# Fitting an antibody Fv to an HxlR family transcriptional regulator

This site on an HxlR family transcriptional regulator from Actinomycetes posed a problem of mixed chemistry: a proline-glycine-proline loop and exposed leucines lay among arginines and acidic side chains. A binder had to accommodate nonpolar patches and both kinds of charge. All structures and binding effects described here were computed, and none was measured experimentally.

Target sequence: MSTSRSYGDPSGIARSLDVVGERWGLLVVRDLLPGPKQFSDLLAGLPGISPNVLSKRLRELVEGGVVDYQDLGAPDRVRVYELTEWGRDLEPVLRHLEQWGQRAPLPPAGPPSR

Starting Fv: VH: EVQLLESGGGLVQPGGSLRLSCAASGFTFSIFPMTWVRQAPGKGLEWVSSIFRSSSSTYYADSVKGRFTISRDNSKNTLYLQMNSLRAEDTAVYYCAKPALNKRGQNAMTLWGRGTLVTVSS VL: DIQMTQSPSSLSASVGDRVTITCRASQSVFFFINWYQQKPGKAPKLLIYAASKLDSGVPSRFSGSGSGTDFTLTISSLQPEDFATYYCQQYESYKYTFGQGTKLEIK

In silico complex, binder last:
């Protein structure tokens, strides 16, 4: 089996979910809408995500063509993630999802996920 | 040590052209999106244009689209704004600005140049 | 383009007053709002990012709140150095549009 699962469904929705449907996936895309981020910026902006999960999501998004990645190496040793042009086309999708989600129950005021 | 320095402003007649430059130093210019913001005398801030780290992704305010072109030369650490078909309402101080990448999801423009004045007058 | 409507356009206040400035986006910008302070002849200075987070070195009398389309900057007790013009700015995508500004004047 491949390292990522597919629904095997040719519809646009299912193919979209194959690329961005994993937990945290669209939240990573949301947090890249303003522009490029380093790994540590994304990690700090998504409380409750582990570094291993974030690394896996970013790899999947890069392989899926939604996120572009550059390792600048020395002297800066900076890894920068940025949405591709196709990845930025998710902006209106996220806006509609935001509108729809306004009706969802508020999350519990409990301890943060760590 | 980390600086942005605009240049190329001046007096120009309506319909004329002008090219602004922004020299960057003290940081890795090539990884940052860059932005031009202008401010007419006595008026508010107006976003003009932004460019991603690659030159292929450019964005413009409606008021300048078709007349202005943002570009960058990463080998020279320089941002440019080519302004064509200038109008009196383009009169402003033009700032270049960059965001911070390294703070908790922050994309705020934390570094601004001192600005360069463009005056469009007959 | 996302329009940012700032209110009020100007106000007068005394040292020690609480001041509230509002900003409304024409469509959701999530939490991607900055607030800047600008004094005459100077470039803008960042105060608040991500709607509510203070930039380094900004006094705790400044606070920001809101999400989606409605945002607020509050100064809890005005100081003499706070008389300036304040701008909200959305950064949801690389189109960094500003509100028209709020001029805060003494007295």
């Amino acid at each position: 089996m491949s390292t990522s699962r597919s629904y095997g469904d040719p519809s646009g929705i299912a193919r979209s979910l194959d690329v961005v449907g994993e937990r945290w996936g669209l939240l990573v895309v949301r947090d890249l809408l303003p522009g490029p981020k380093q790994f540590s910026d994304l990690l700090a902006g998504l409380p409750g995500i582990s570094p291993n999960v974030l690394s896996k999501r970013l790899r999947e998004l890069v392989e899926g063509g939604v996120v572009d990645y550059q390792d600048l190496g020395a002297p800066d040793r900076v890894r920068v993630y940025e949405l591709t042009e196709w990845g930025r086309d998710l902006e209106p999708v996220l806006r509609h999802l935001e509108q729809w989600g306004q009706r969802a129950p508020l999350p519990p005021a409990g301890p943060p996920s760590r | 040590e980390v600086q942005l320095l605009e240049s190329g402003g001046g007096l120009v007649q309506p319909g004329g052209s002008l090219r602004l430059s922004c020299a960057a130093s003290g940081f890795t210019f090539s990884i940052f999106p860059m932005t031009w913001v202008r401010q007419a005398p006595g008026k508010g801030l107006e976003w003009v244009s932004s460019i991603f780290r690659s030159s292929s992704s450019t964005y413009y305010a409606d008021s300048v689209k078709g007349r202005f072109t943002i570009s960058r030369d990463n080998s020279k650490n320089t941002l440019y704004l080519q302004m064509n078909s200038l109008r009196a309402e383009d009169t402003a101080v033009y700032y270049c600005a960059k965001p911070a990448l390294n703070k908790r999801g922050q994309n705020a423009m934390t570094l601004w140049g001192r600005g360069t004045l463009v005056t469009v007058s007959s | 383009d996302i329009q940012m409507t700032q209110s009020p356009s100007s106000l007068s206040a005394s040292v020690g007053d609480r001041v509230t400035i509002t900003c409304r986006a024409s469509q959701s910008v999530f939490f991607f709002i900055n607030w800047y302070q600008q004094k005459p002849g100077k470039a803008p200075k960042l105060l608040i990012y991500a709607a509510s987070k203070l930039d380094s070195g900004v006094p705790s009398r400044f606070s920001g709140s809101g999400s989606g389309t409605d945002f607020t900057l509050t100064i809890s007790s005005l100081q003499p150095e706070d008389f300036a013009t304040y701008y909200c700015q959305q950064y949801e995508s690389y189109k960094y549009t500003f509100g028209q500004g709020t001029k805060l004047e003494i007295k």

H: and L: mark the binder's heavy and light chains, each numbered sequentially; unprefixed residues belong to the target.

## CDR-H2 and the target's strand

Trial 1 changed H:Phe52 to Trp and H:Arg53 to Leu. The phenylalanine had rested against Glu82 and Arg88, and the arginine had formed salt bridges with Asp68 and Glu82. The pair was predicted to bind better and became the current lead. H:Trp52 covered Gly35 and Pro36 while H:Leu53 met Leu72, suggesting that nonpolar packing outweighed the lost salt bridges.

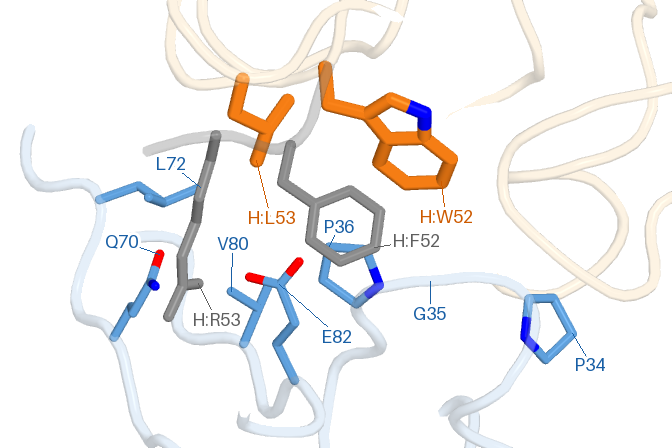
H:Phe52 to Trp and H:Arg53 to Leu near Pro36, Leu72 and Glu82, with old side chains gray, new ones orange and target residues blue. Dashes in these pictures mark polar contacts in a single prediction; only those that persist from model to model count as bonds in the text.

## The CDR-L1 edge and the heavy-chain loops

Trial 2 combined H:Asn102 to Gly, in CDR-H3 grazing Asp41, with L:Phe30 to Tyr, in CDR-L1 against Arg30, Leu33, Leu94, Arg95 and Glu98. This was expected to reduce affinity. The tyrosine lost Leu94 and Arg95, though added flexibility from glycine could also have been responsible.

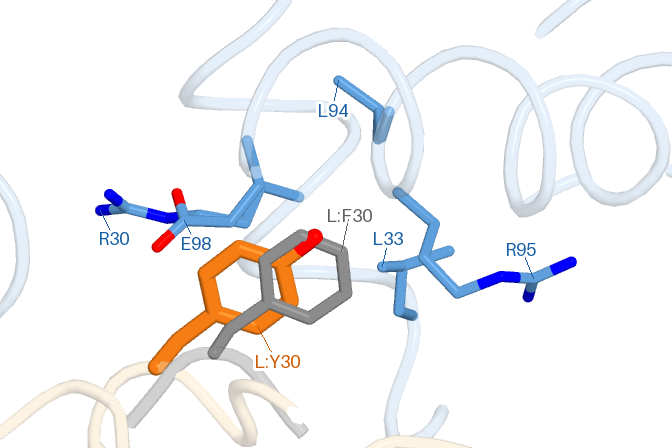
L:Phe30 to Tyr beside Arg30, Leu33, Leu94 and Arg95.

Trial 3 returned H:Leu53 to Arg, against Leu72, and changed H:Lys103 to Gly, at the edge of Asp41. Predicted binding was worse. Arginine still reached Leu72, so the contacts offered no clear explanation.

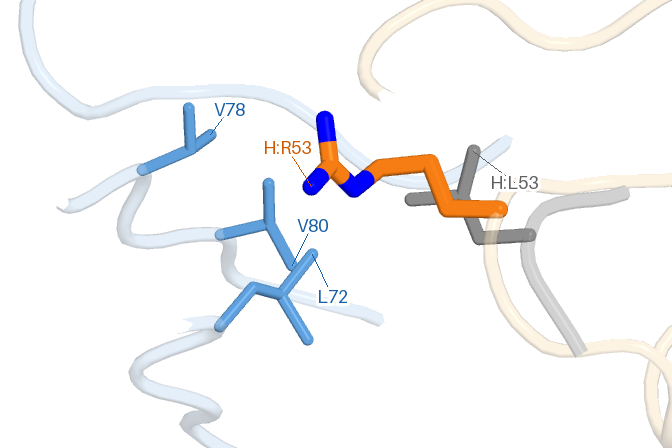
H:Leu53 to Arg beside Leu72.

In trial 4, H:Leu101 to Val shortened a side chain that brushed Gln38, and L:Tyr94 to Asp removed a CDR-L3 ring lying on Arg88. The variant was predicted to bind far worse and could not be placed reliably. A short carboxylate may have been a poor replacement for the ring.

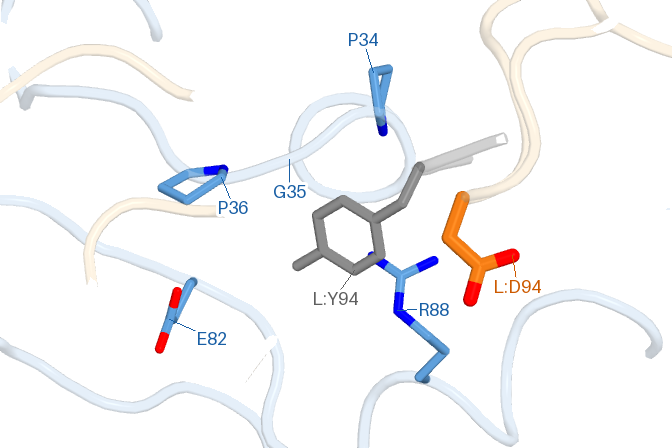
L:Tyr94 to Asp near Glu82 and Arg88.

Trial 5 paired H:Lys103 to Ile, near Asp41, with L:Phe30 to Arg, on the helical patch around Leu33 and Leu94. A large reduction in affinity was expected. No dependable binding geometry emerged; repulsion from Arg30 and Arg95 was one plausible cause.

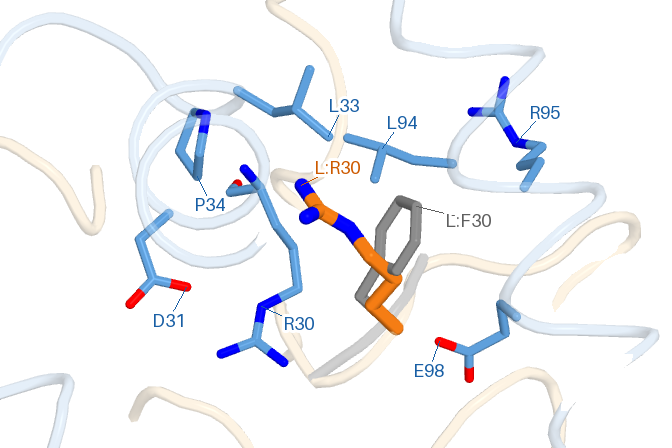
L:Phe30 to Arg, laid onto the earlier pose near Arg30 and Arg95.

Trial 6 changed L:Phe30 to Lys on that same patch, and L:Ser28 to Asp, where the backbone had hydrogen-bonded to Arg95. It too was predicted to bind far worse, with its placement uncertain. Positive charge at L:30 again seemed unsuitable, although neither trial isolated it.

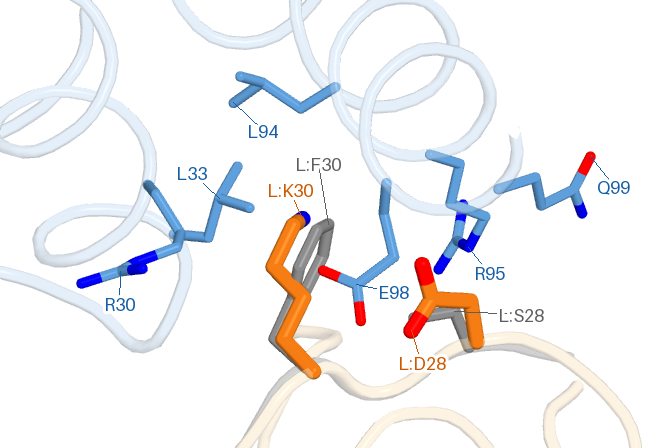
L:Phe30 to Lys and L:Ser28 to Asp, overlaid on the earlier pose near Arg30, Arg95 and Glu98.

## CDR-L3 and its neighbors around the proline loop

Trial 7 revisited L:Phe30 to Tyr on the helical patch, adding L:Glu92 to Trp. The glutamate had formed a salt bridge with Arg95 but sat close to the like-charged Glu91. Expected to enhance affinity, the pair was carried forward. The binder shifted: H:Leu53 left Leu72, L:Tyr30 hydrogen-bonded to Arg30, and L:Trp92 spread across Leu33, Glu91, Leu94, Arg95 and Glu98, with a hydrogen bond to Glu91. Tryptophan probably relieved repulsion while covering surface that the phenylalanine had occupied.

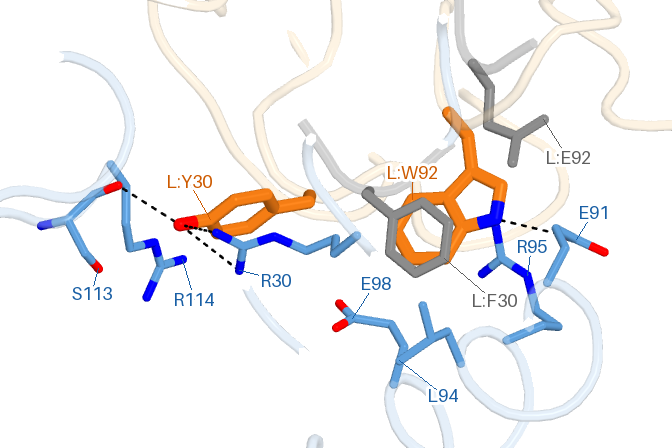
L:Glu92 to Trp and L:Phe30 to Tyr near Arg30, Glu91 and Arg95.

Trial 8 changed H:Phe32 to Tyr, H:Lys103 to Gly and L:Phe31 to Asp. The first had no lasting contact, and the others skimmed Asp41 and Ser113, respectively. The variant was predicted to bind worse. Glycine's backbone bonded to Asp41 and aspartate paired with Arg114, but perhaps these could not repay the hydrogen bonds to Arg95 lost by L:Gln27 and L:Ser28.

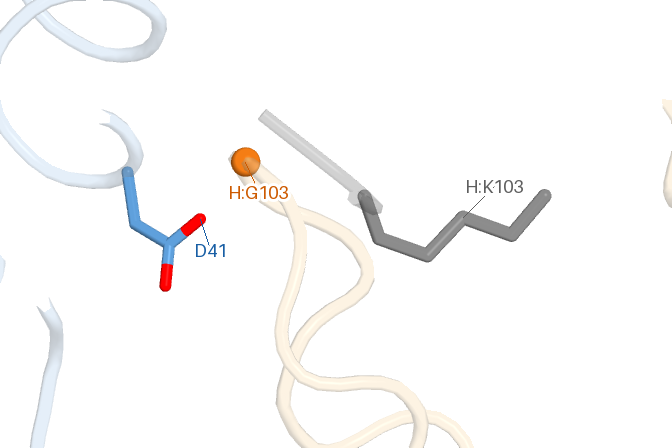
H:Lys103 to Gly beside Asp41.

Trial 9 combined L:Phe31 to Asp, near Ser113, with L:Tyr91 to Ile, where the ring had lain on Pro34. Reduced affinity was expected. Aspartate found no stable partner, isoleucine hardly reached Pro34, and the same Arg95 bonds disappeared. A flat aromatic face likely suited the proline better than a branched chain.

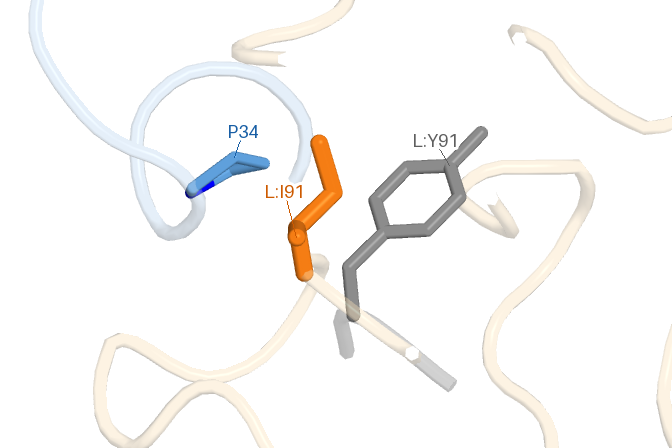
L:Tyr91 to Ile beside Pro34.

Trial 10 changed H:Pro33 to Ile, in CDR-H1 against Pro36, and L:Ser93 to Ile, on the fringe of Leu33, Pro34 and Glu91. This design was predicted to bind better and became the current lead. H:Ile33 kept Pro36, L:Ile93 settled against Glu91, and H:Leu53 regained Leu72. Fuller packing apparently offset two lost backbone hydrogen bonds to Glu82.

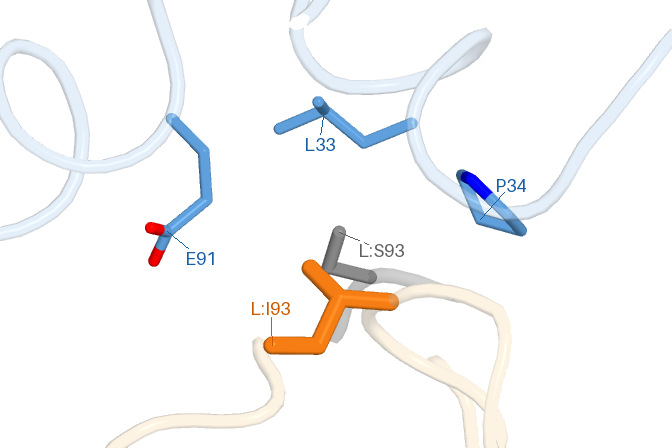
L:Ser93 to Ile near Leu33, Pro34 and Glu91.

## The CDR-H3 tip and the light-chain rim

Trial 11 introduced H:Arg104 to Gln and L:Ser52 to Gly. The arginine had touched Ala44, Gly45 and Arg114 and bonded to Lys37 through its backbone; the CDR-L2 serine had no regular partner. Predicted affinity was essentially unchanged, and the current lead stayed. Glutamine retained Lys37 and Ala44, implying that arginine's extra reach added little.

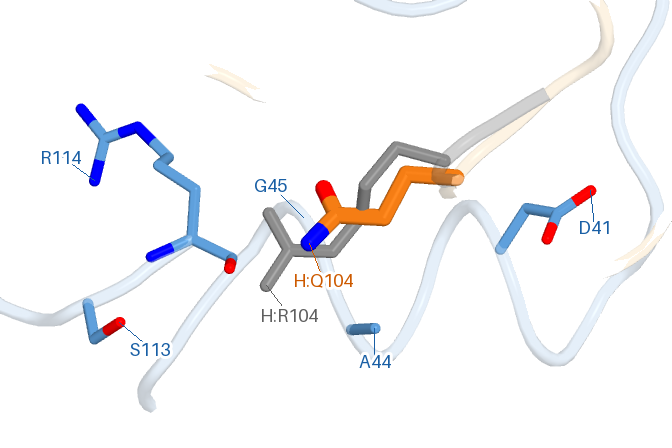
H:Arg104 to Gln near Ala44, Gly45 and Arg114.

Trial 12 took that same H:Arg104 to Ala and changed L:Tyr30 to Arg, removing the ring bonded to Arg30. The pair was expected to reduce affinity sharply and yielded no trustworthy pose. As with the earlier cations at L:30, repulsion from Arg30 was a likely contributor.

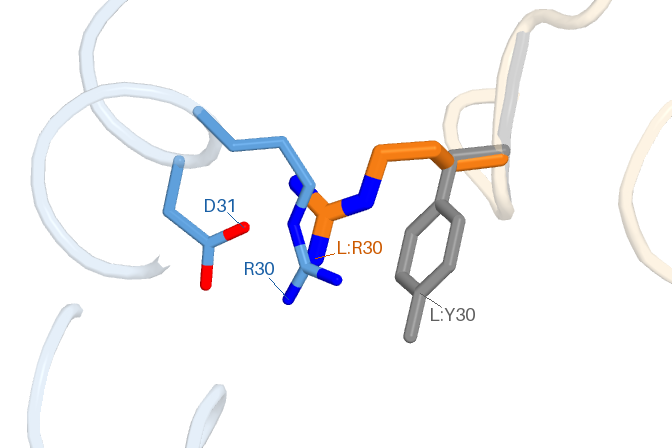
L:Tyr30 to Arg, superimposed on the earlier pose beside Arg30 and Asp31.

Trial 13 changed H:Leu53 to Ile at Leu72, H:Arg104 to Ser at Ala44 and Gly45, and L:Phe31 to Leu, whose ring by then touched Arg30 and Arg114. Together they were expected to enhance affinity, and all were kept. Isoleucine held Leu72, while serine and leucine largely withdrew from the target. The benefit may have been indirect, since L:Trp92 regained its bond to Glu91 and L:Ile93 reached Leu33.

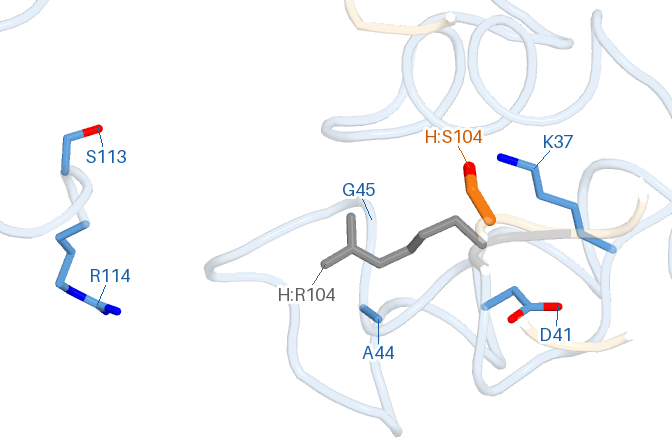
H:Arg104 to Ser near Lys37, Asp41 and Ala44.

## The heavy-chain face around Pro36 and Leu72

Trial 14 paired H:Ile33 to Leu, against Pro36, with H:Tyr59 to Gln, in CDR-H2 just reaching Arg88. The variant was predicted to bind worse. Neither new residue held a contact, and H:Trp52 lost Glu82. Shape seemed to matter at H:33, since proline and isoleucine had both reached Pro36.

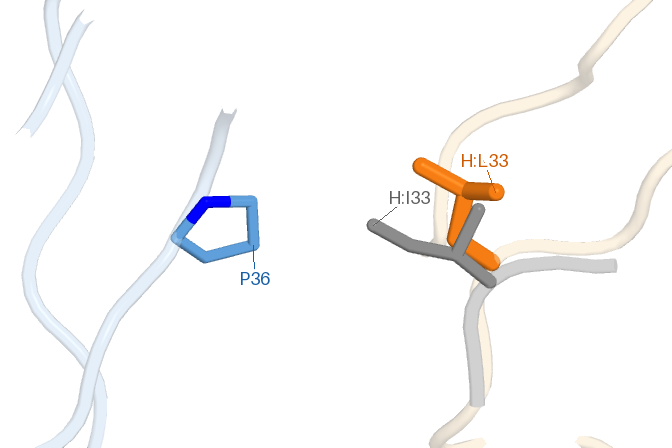
H:Ile33 to Leu beside Pro36.

Trial 15 changed H:Ser57 to Ala, H:Leu101 to Ile and H:Ser104 to Arg. Their contacts had been glancing: the first with Glu82, the second with Gln38, Asp41 and Val78, the third with Lys37 and Asp41. Binding was predicted to stay about level, so none was adopted. Isoleucine met Val78 and arginine recovered Ala44 and Gly45, but H:Trp52 lost Pro34 and Glu82, possibly canceling those gains.

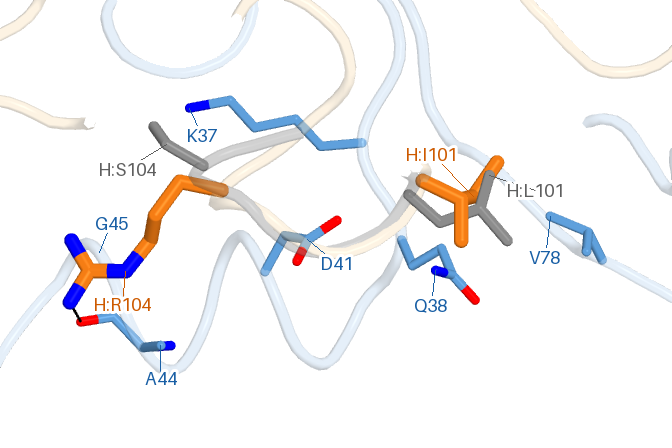
H:Ser104 to Arg and H:Leu101 to Ile near Ala44, Gly45 and Val78.

In trial 16, H:Ile31 to Ser trimmed a side chain lying on Leu72 and Asp76, while H:Tyr59 to Glu replaced the ring skirting Arg88. The substitutions were expected to reduce affinity. Serine only brushed Leu72 and glutamate formed no salt bridge, making lost packing the probable cost.

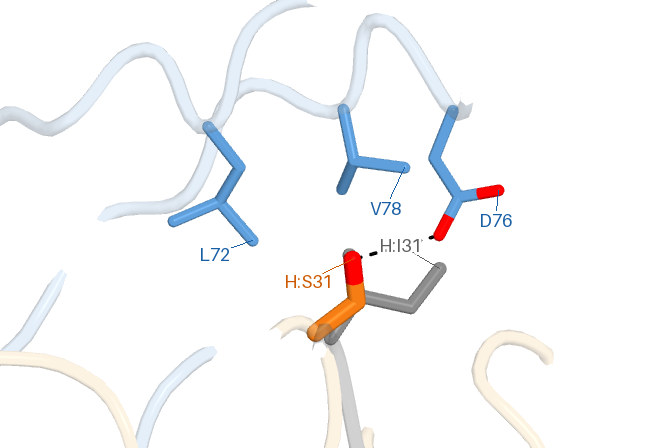
H:Ile31 to Ser near Leu72 and Asp76.

Trial 17 changed H:Ile31 to Asn, at Leu72 and Asp76, and H:Trp52 to Tyr, where the indole covered Pro34 through Pro36 and Glu82. Predicted binding was comparable, leaving the current lead in place. Asparagine kept Leu72 and hydrogen-bonded to Asp76; tyrosine kept Pro36 and bonded to the Pro34 backbone. These polar contacts may have compensated for reduced coverage.

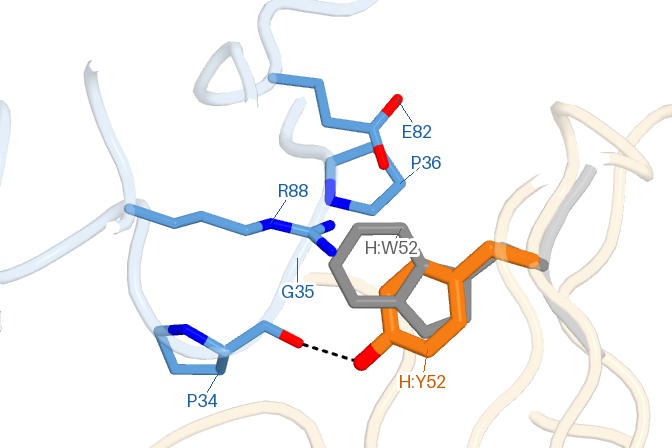
H:Trp52 to Tyr near Pro34, Gly35 and Pro36.

## The whole interface

The best design came from trial 13 and was predicted to bind far better than the start, with a confidently modeled interface. It carried H:Ile33, H:Trp52, H:Ile53, H:Ser104, L:Tyr30, L:Leu31, L:Trp92 and L:Ile93.

Final Fv: VH: EVQLLESGGGLVQPGGSLRLSCAASGFTFSIFIMTWVRQAPGKGLEWVSSIWISSSSTYYADSVKGRFTISRDNSKNTLYLQMNSLRAEDTAVYYCAKPALNKSGQNAMTLWGRGTLVTVSS VL: DIQMTQSPSSLSASVGDRVTITCRASQSVYLFINWYQQKPGKAPKLLIYAASKLDSGVPSRFSGSGSGTDFTLTISSLQPEDFATYYCQQYWIYKYTFGQGTKLEIK

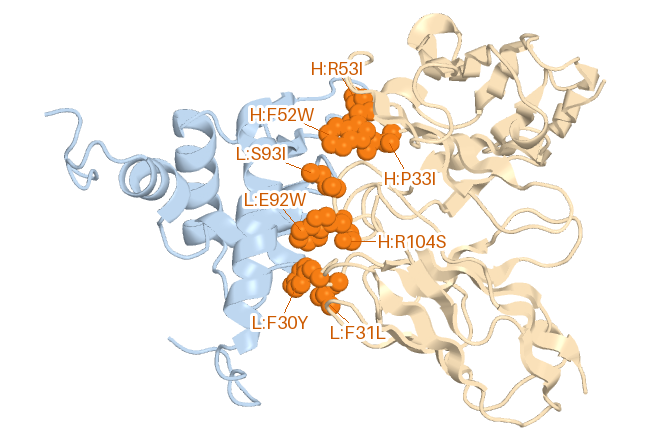
The final complex, with the target pale blue, the binder pale orange and side chains differing from the start as orange spheres.

Because substitutions always came in groups, individual preferences remained inferences. The predictions favored enclosing the Pro34–Pro36 loop with aromatics at H:52, L:32 and L:91, plus isoleucine at H:33. On the helices, they favored L:Trp92 and L:Ile93 against Leu33 and Glu91, L:Tyr94 on Arg88, and a neutral ring at L:30, with tyrosine preferred only alongside L:Trp92. Leu72 appeared to suit an aliphatic residue at H:53 and a side chain long enough to reach it at H:31, whereas H:104 tolerated several polar residues.

The predictions argued most consistently against positive charge at L:30. They also disfavored variants with aspartate at L:31 or L:94, glycine at H:102 or H:103, or side chains that fell short of the target's loop prolines.